# Mutating a minibinder against UreE

The target was the urease accessory protein UreE from Alphaproteobacteria.

Target sequence: MLMIARILGASDDPDLHARLHAHEHADTREWVTLSRADLARRRMRVASDRGTEIAIALPRDTPLFDGAVLHLDAARAIVVRMEAEEWLRLRPRDTDAALRIGYHAGNLHWRARFEGDDLLVALERPRATYLDRLAAFLADGDIRLIGTGGDDETKTPARAGGRA

Starting minibinder: MIDFDKLTEKILEKLREKTDDPELIELAKEAIKQLKESGELESPDYPYDVYLVNVKGKRVWLMIEYDENGNVVGVEVYLE

Modelled complex:
Amino acid sequence: MLMIARILGASDDPDLHARLHAHEHADTREWVTLSRADLARRRMRVASDRGTEIAIALPRDTPLFDGAVLHLDAARAIVVRMEAEEWLRLRPRDTDAALRIGYHAGNLHWRARFEGDDLLVALERPRATYLDRLAAFLADGDIRLIGTGGDDETKTPARAGGRA
Amino acid sequence: MIDFDKLTEKILEKLREKTDDPELIELAKEAIKQLKESGELESPDYPYDVYLVNVKGKRVWLMIEYDENGNVVGVEVYLE
């Protein structure tokens, strides 16, 4: 089990980049894939994609982040990757529709935010469960589904998540 | 409110199932005491809690496994 008490740096740090790139090509870079909720934690026990067991206990002022380098030696590199975030982008027809869909999302405890005129809803459950709860809004024309998931109208979230 | 004395008792009970080393047990007791005094000992969180505590110049890793009801089902202690 690897014991991690500090972050070595970011994966895009120039001082780490050449060694990380070498491990990538040698297939000796391992991923710890974490949800956004897990990135807010500083203590956890997890496994890499290669089965390496890892205990993390970071200081209070040391947040995890997408691209955090946990381990780096001649044998391997271990890097944090944020779980790819999928989301729905919903365009309300007008302000009244925006208020209603915002209240609906809040009432269902969805992780959501506005970006310009659009409501973005994170897909933390199967996509169909969200679409079922949106069916009346879509049928009435109150909202339009924009560039999300597999039907892809080519819109991407403004947030940095999901680049991996 | 979490009963930290009861939590401590369960942690030590599970640790004694894994080891009879008196030094390791005393280090774990002191680690738990420091975590309680600093307010860092948290409510049970499934499936694991992980702590790193400096005790008498030693770095002590304390790992606690819970079931989904918040019962302590396993404890591991490592020294660096």
């Amino acid at each position: 089990m690897l014991m991690i008490a500090r972050i070595l740096g970011a994966s895009d740090d120039p001082d780490l980049h050449a060694r990380l790139h070498a491990h990538e090509h040698a297939d000796t870079r391992e991923w710890v894939t974490l949800s956004r909720a897990d990135l807010a934690r500083r203590r956890m026990r997890v496994a890499s994609d290669r089965g390496t067991e890892i205990a993390i206990a970071l200081p209070r002022d040391t947040p995890l982040f997408d691209g955090a380098v946990l381990h780096l030696d001649a044998a391997r590199a271990i890097v944090v990757r944020m779980e790819a975030e999928e989301w729905l982008r919903l365009r309300p027809r007008d302000t009244d529709a925006a208020l209603r869909i915002g209240y609906h999302a809040g009432n269902l405890h969805w992780r959501a935010r506005f970006e310009g005129d659009d409501l973005l809803v994170a897909l933390e459950r199967p996509r169909a469960t969200y679409l079922d709860r949106l069916a009346a809004f879509l049928a009435d024309g109150d909202i339009r589904l924009i560039g999300t998931g597999g039907d892809d109208e080519t819109k991407t979230p403004a947030r940095a998540g999901g680049r991996a | 409110m979490i009963d930290f004395d009861k939590l401590t008792e369960k942690i030590l009970e599970k640790l004694r199932e894994k080891t009879d080393d008196p030094e390791l047990i005393e280090l774990a007791k002191e680690a738990i005491k420091q975590l309680k005094e600093s307010g860092e000992l948290e409510s049970p969180d499934y499936p694991y809690d992980v702590y790193l505590v400096n005790v008498k110049g030693k770095r002590v890793w304390l790992m606690i496994e819970y079931d989904e009801n918040g019962n302590v089902v396993g404890v591991e202690v490592y020294l660096e």

All structures and binding outcomes here were computed, not measured.

## W to F at position 61

Changing W to F at position 61, in the binder's second strand, was predicted to make binding much worse. W61 had lain against the target's M3, I4, A55, I56 and A57, whereas the smaller ring reached only M3 and A57. Polar contacts also rearranged elsewhere, but poorer coverage of this nonpolar patch was the likely cost. The starting design was kept.

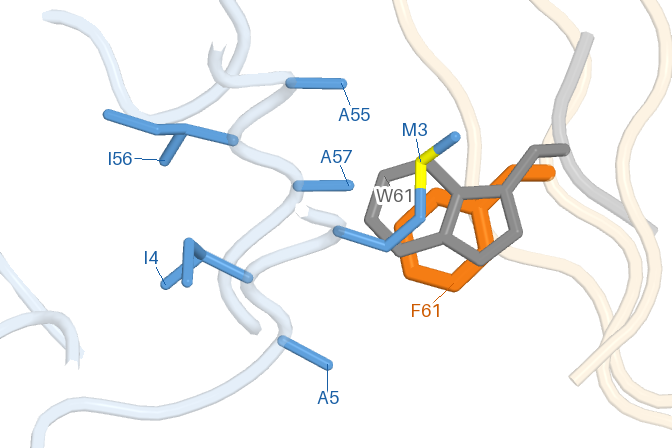
W to F at position 61 near target M3, I4, A5, A55, I56 and A57, with the old side chain gray, the new one orange and target residues blue. Each close-up shows one of several predicted models, with close polar atoms joined by dashes; the text follows the consensus of the predictions, so the two can differ.

## W to I at position 61

With W to I at position 61, predicted affinity was far lower. The mutant could not be placed reliably on the target, leaving no new contacts to read. A short, branched side chain probably could not replace the broad indole ring, so W61 stayed.

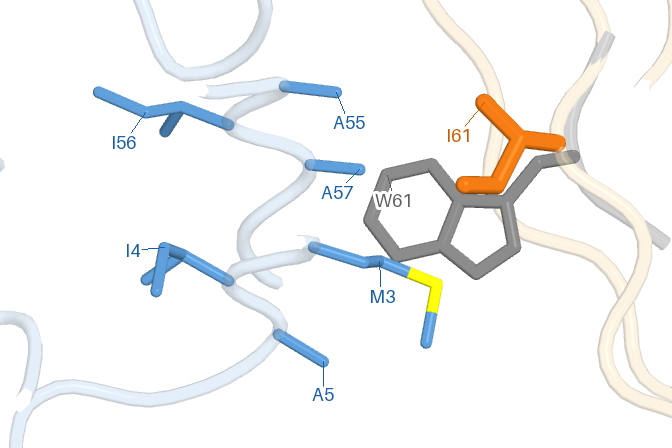
W to I at position 61, beside target M3, I4, A5, A55, I56 and A57.

## L to Q at position 52 and Y to Q at position 78

Together, L to Q at position 52 and Y to Q at position 78 were computed to be strongly unfavorable. In the first strand, L52 had grazed the target's A5 and A57, and Q52 settled against A57. In the third, Y78 had rested on the target's M3, which Q78 hardly reached. Polar amides may suit this greasy surface poorly, though neither mutation was tested alone. Both were dropped.

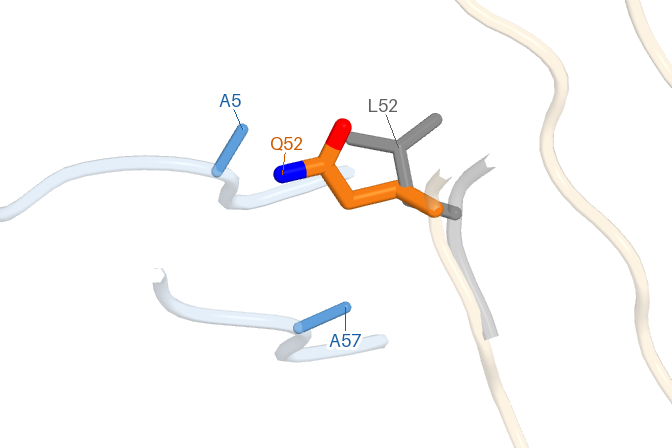
L to Q at position 52, with target A5 and A57.

## D to E at position 45

The mutant with D to E at position 45 was predicted to bind better. In this binder loop, D45 had only brushed the target's R41. Longer by one methylene, E45 formed a salt bridge with R41 and lay along both R41 and R43, suggesting that reach mattered.

The binder's S43 also gained a backbone hydrogen bond to target R43, and D49 a salt bridge to it, while binder E42 lost its own bridge. Those shifts had appeared in much poorer mutants too, so they could hardly explain the gain alone. This became the best design so far.

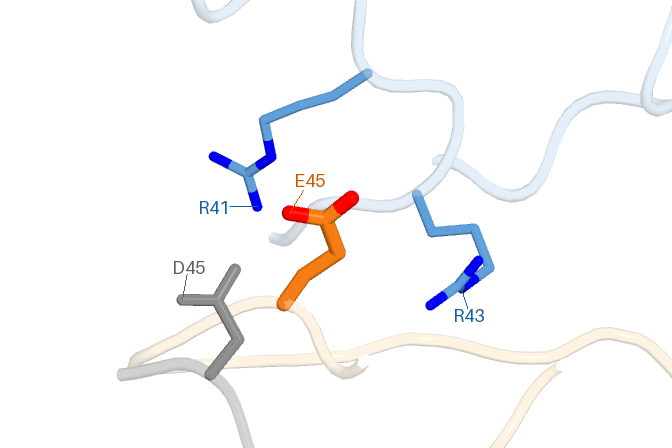
D to E at position 45, with target R41 and R43.

## P to G at position 44 and M to Y at position 63

Predicted affinity fell sharply with P to G at position 44 and M to Y at position 63. No dependable complex emerged. The binder's loop residue P44 had been just in touch with target R43, while M63, in the second strand, had nestled against target M1, M3 and A55. Glycine might have loosened the loop, or tyrosine might have crowded the patch. Neither was kept.

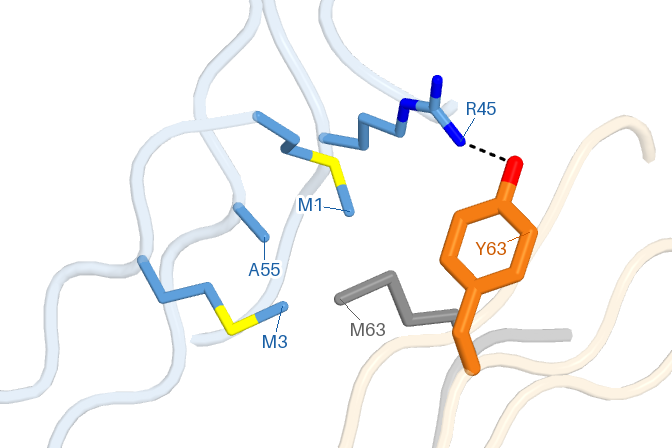
M to Y at position 63, with target M1, M3, R45 and A55.

## E to R at position 40 and M to Y at position 63

Combining E to R at position 40 with M to Y at position 63 was computed to be highly unfavorable. Again the binding mode was uncertain. The binder's loop residue E40 had paired with target R42 and leaned on R60, so an arginine there could have been repelled. Tyrosine at 63, shared with the previous mutant, was also suspect but never isolated. The pair was discarded.

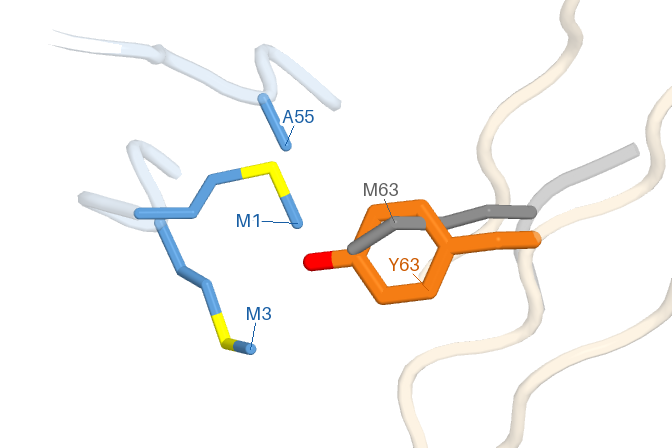
M to Y at position 63, with target M1, M3 and A55.

## S to D at position 43

S to D at position 43 left predicted affinity about the same. This binder loop residue kept its backbone hydrogen bond to the target's R43, a contact that needs no particular side chain. The added charge found no salt bridge, and the binder's Y51 lost its hydrogen bond to R43. Serine was retained.

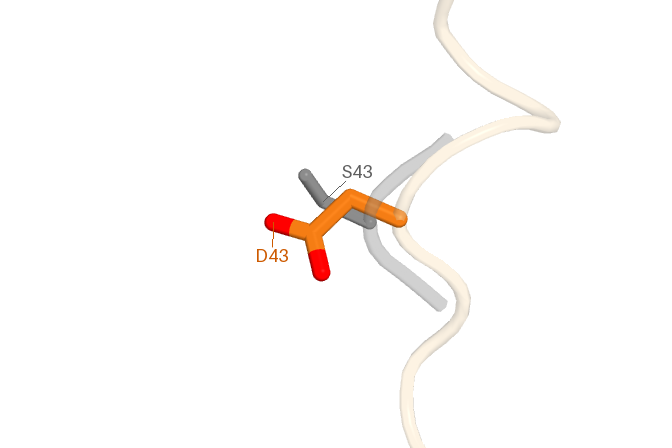
S to D at position 43, with no target residue near enough to draw.

## Y to A at position 46 and E to K at position 76

A mutant carrying Y to A at position 46 and E to K at position 76 was predicted to bind far worse. The binder's loop residue Y46 had skimmed target R41, and alanine made no lasting contact. In the third strand, E76 had formed a salt bridge with target R45, where lysine now put like charges together. The binder's E45 also let go of R41. Repulsion and a disturbed loop were both plausible causes, and neither mutation was carried forward.

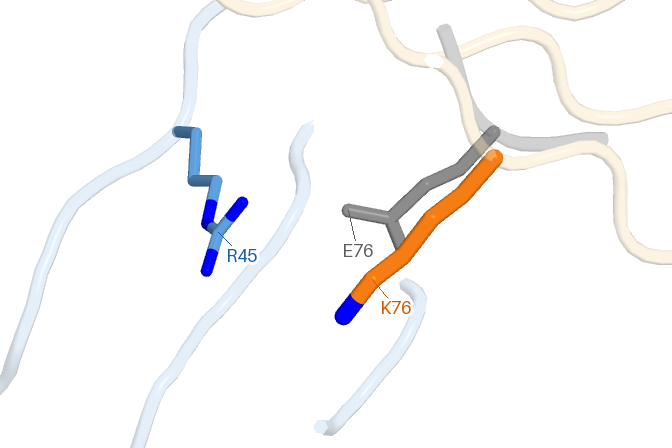
E to K at position 76, with target R45.

## Y to F at position 51 and M to I at position 63

Predicted affinity was higher with Y to F at position 51 and M to I at position 63. In the first strand, F51 still lay against the target's R43, without tyrosine's hydrogen bond. I63 kept contact with target M1 but gave up M3 and A55. The binder's Y78 newly reached M1, while V50 lost a backbone hydrogen bond to R43.

These contacts did not readily explain the gain, and neither mutation could be credited separately. Both joined E45 in the best design so far.

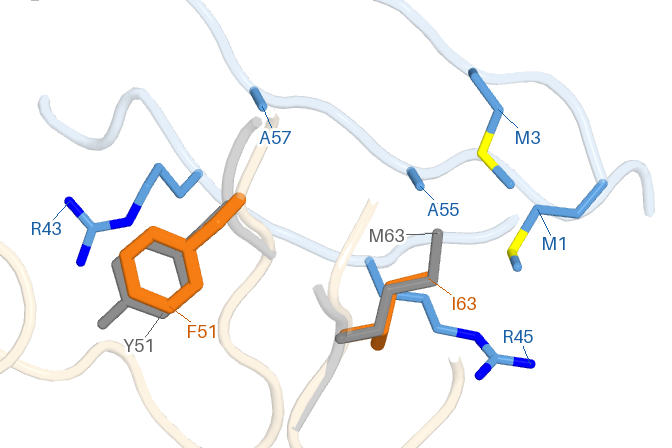
Y to F at position 51 and M to I at position 63, with target M1, M3, R43, R45, A55 and A57.

## E to A at position 76

E to A at position 76 was computed to be roughly neutral. Alanine gave up the salt bridge to target R45, and the binder's E40 lost its bridge to R42. Such pairs may contribute little when water competes for the charges. E76 remained.

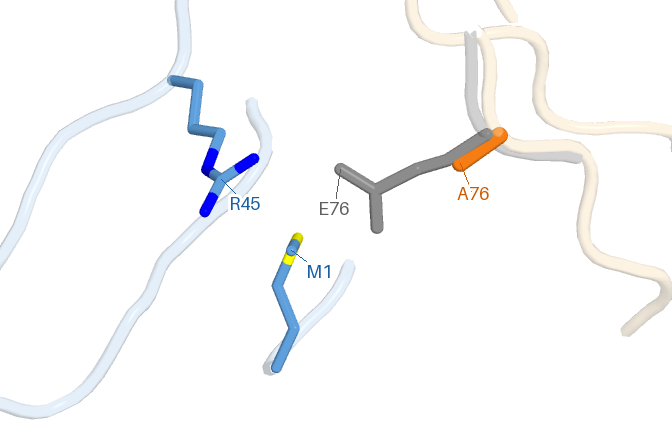
E to A at position 76, with target M1 and R45.

## E to Q at position 40

Predicted binding hardly changed with E to Q at position 40. The neutral amide lost the salt bridge to target R42 and made only glancing contact with R43. This charge pair also seemed dispensable, but the mutation offered no advantage and was not kept.

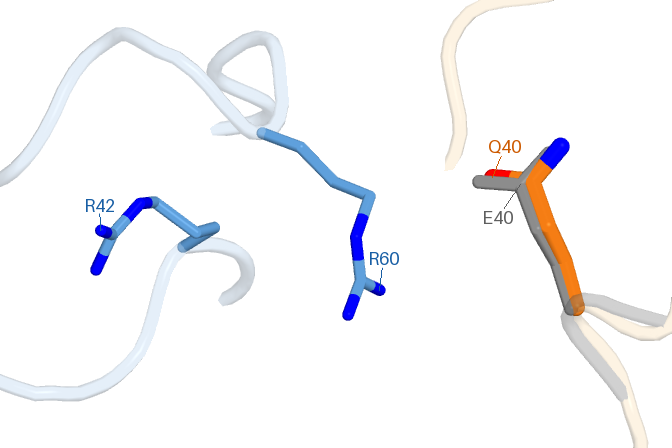
E to Q at position 40, with target R42 and R60.

## W to V at position 61

With V in place of W at position 61, the design was predicted to bind worse. Tryptophan had covered target M3, I4, A5, A55 and A57, while valine met only M3. The binder's V50 and L52 picked up contact with M3, but I63 and Y78 lost their hold on target M1, and Y78 on M3 as well. The drop was milder than with F or I, though from a different parent design. All three replacements pointed to a need for broad coverage, and W61 stayed.

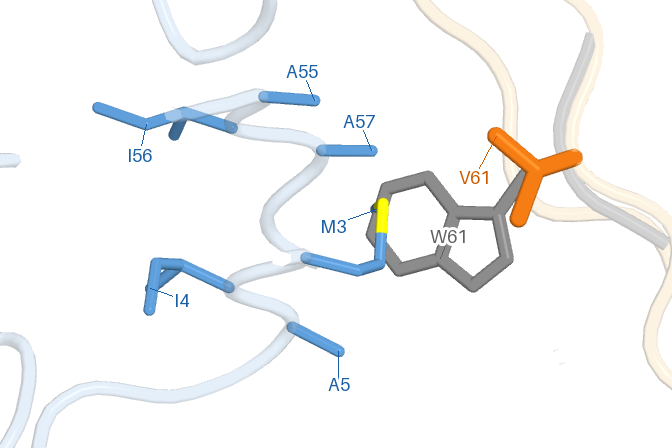
W to V at position 61, with target M3, I4, A5, A55, I56 and A57.

## F to E at position 51

F to E at position 51 was computed to be very unfavorable. Glutamate stayed against the target's R43 and even added a salt bridge, but the neighboring binder residue V50 lost contact with target A55 and I56. An aromatic face against the arginine, whether Y or F, apparently supported this strand better than another charge. F51 was retained.

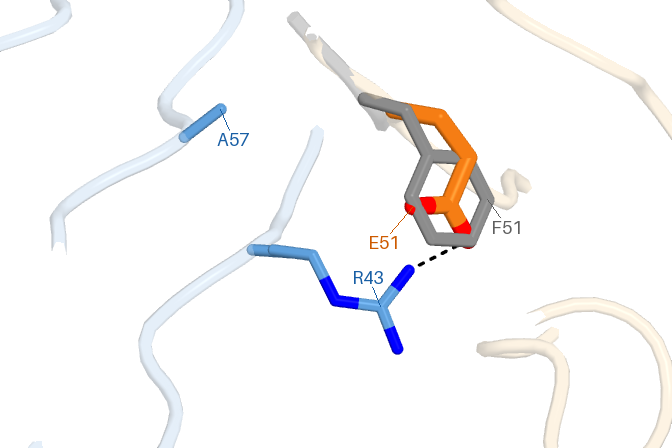
F to E at position 51, with target R43 and A57.

## D to P at position 49

Predicted affinity was much lower after D to P at position 49, in the first strand. The salt bridge to target R43 vanished, and proline made no consistent contact. The binder's S43 lost its backbone bond to R43, and E45 came away from R41. Proline lacks an amide hydrogen and restricts the backbone, so it may have distorted the adjoining loop besides removing a charge. D49 was kept.

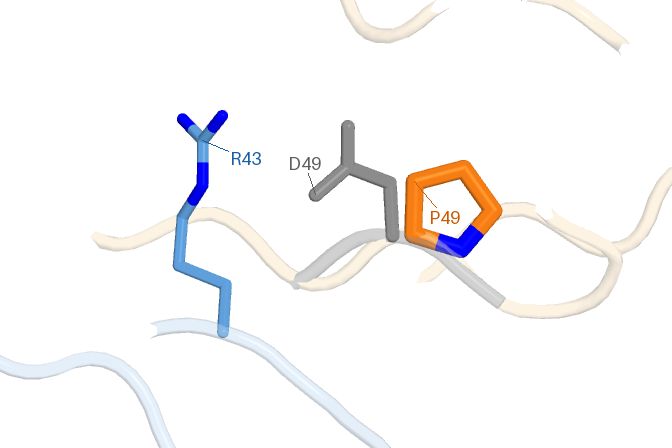
D to P at position 49, with target R43.

## E to D at position 76

The mutant with E to D at position 76 was predicted to bind about as well as the best design so far. The shorter acid only just reached target R45 and lost the salt bridge, while binder W61 slipped off A55. As with alanine, the bridge appeared optional. The mutation was not adopted.

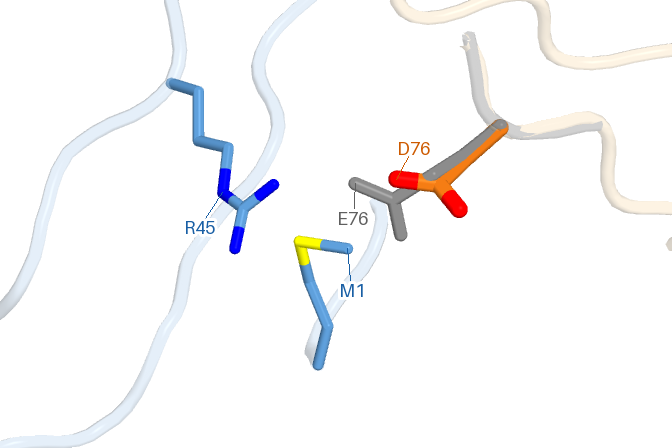
E to D at position 76, with target M1 and R45.

## V to Y at position 50

V to Y at position 50 made predicted binding far worse. In the first strand, valine had fitted against the target's M44, R45, A55 and I56, whereas the mutant yielded no trustworthy arrangement. The large ring probably had too little room, and V50 stayed.

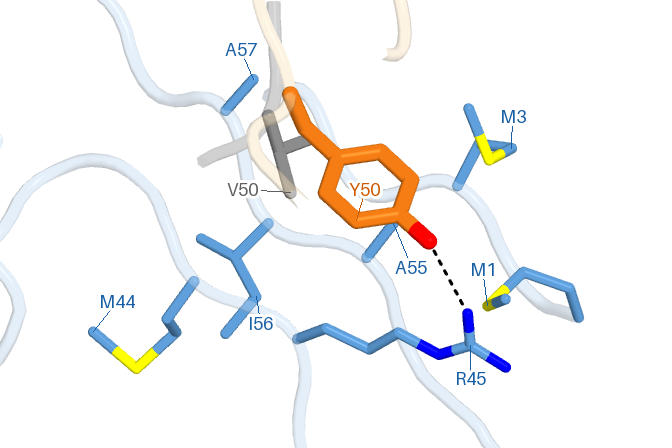
V to Y at position 50, with target M1, M3, M44, R45, A55, I56 and A57.

## The best design and what the predictions favor

The best design overall carried D to E at position 45, Y to F at position 51 and M to I at position 63. It was predicted to bind far better than the start, with a confidently modelled interface.

Final sequence: MIDFDKLTEKILEKLREKTDDPELIELAKEAIKQLKESGELESPEYPYDVFLVNVKGKRVWLIIEYDENGNVVGVEVYLE

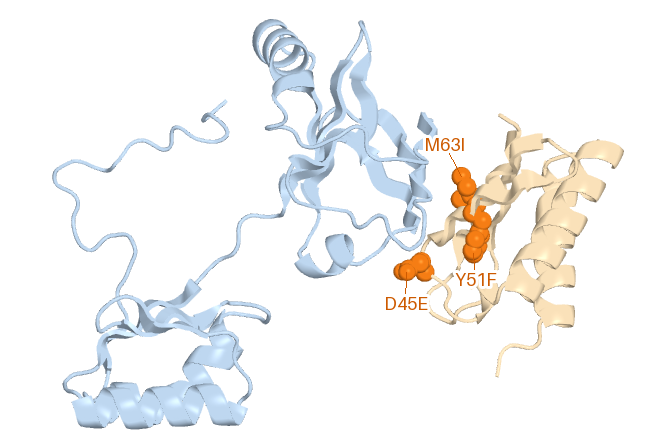
The whole final complex, with the target pale blue, the binder pale orange and the side chains that differ from the start as orange spheres.

On the target's nonpolar patch, the predictions favored a broad tryptophan at binder position 61, spanning target M3, I4, A5, A55 and A57, and a compact valine at 50. The binder's I63 and Y78 covered target M1, with Y78 also on M3, although their individual contributions were unresolved.

Around the target's R41 and R43, the predictions favored the longer acid at binder position 45, aspartate over proline at 49 and an aromatic ring at 51. The binder's salt bridges from positions 40 and 76 could be lost at little predicted cost.

The mutations to avoid were smaller side chains at 61, a bulky ring at 50, an acid at 51 and proline at 49. Evidence from paired mutations alone also argued for caution with tyrosine at 63, glutamine at 52 and 78, and positive charges at 40 and 76 facing the target's arginines.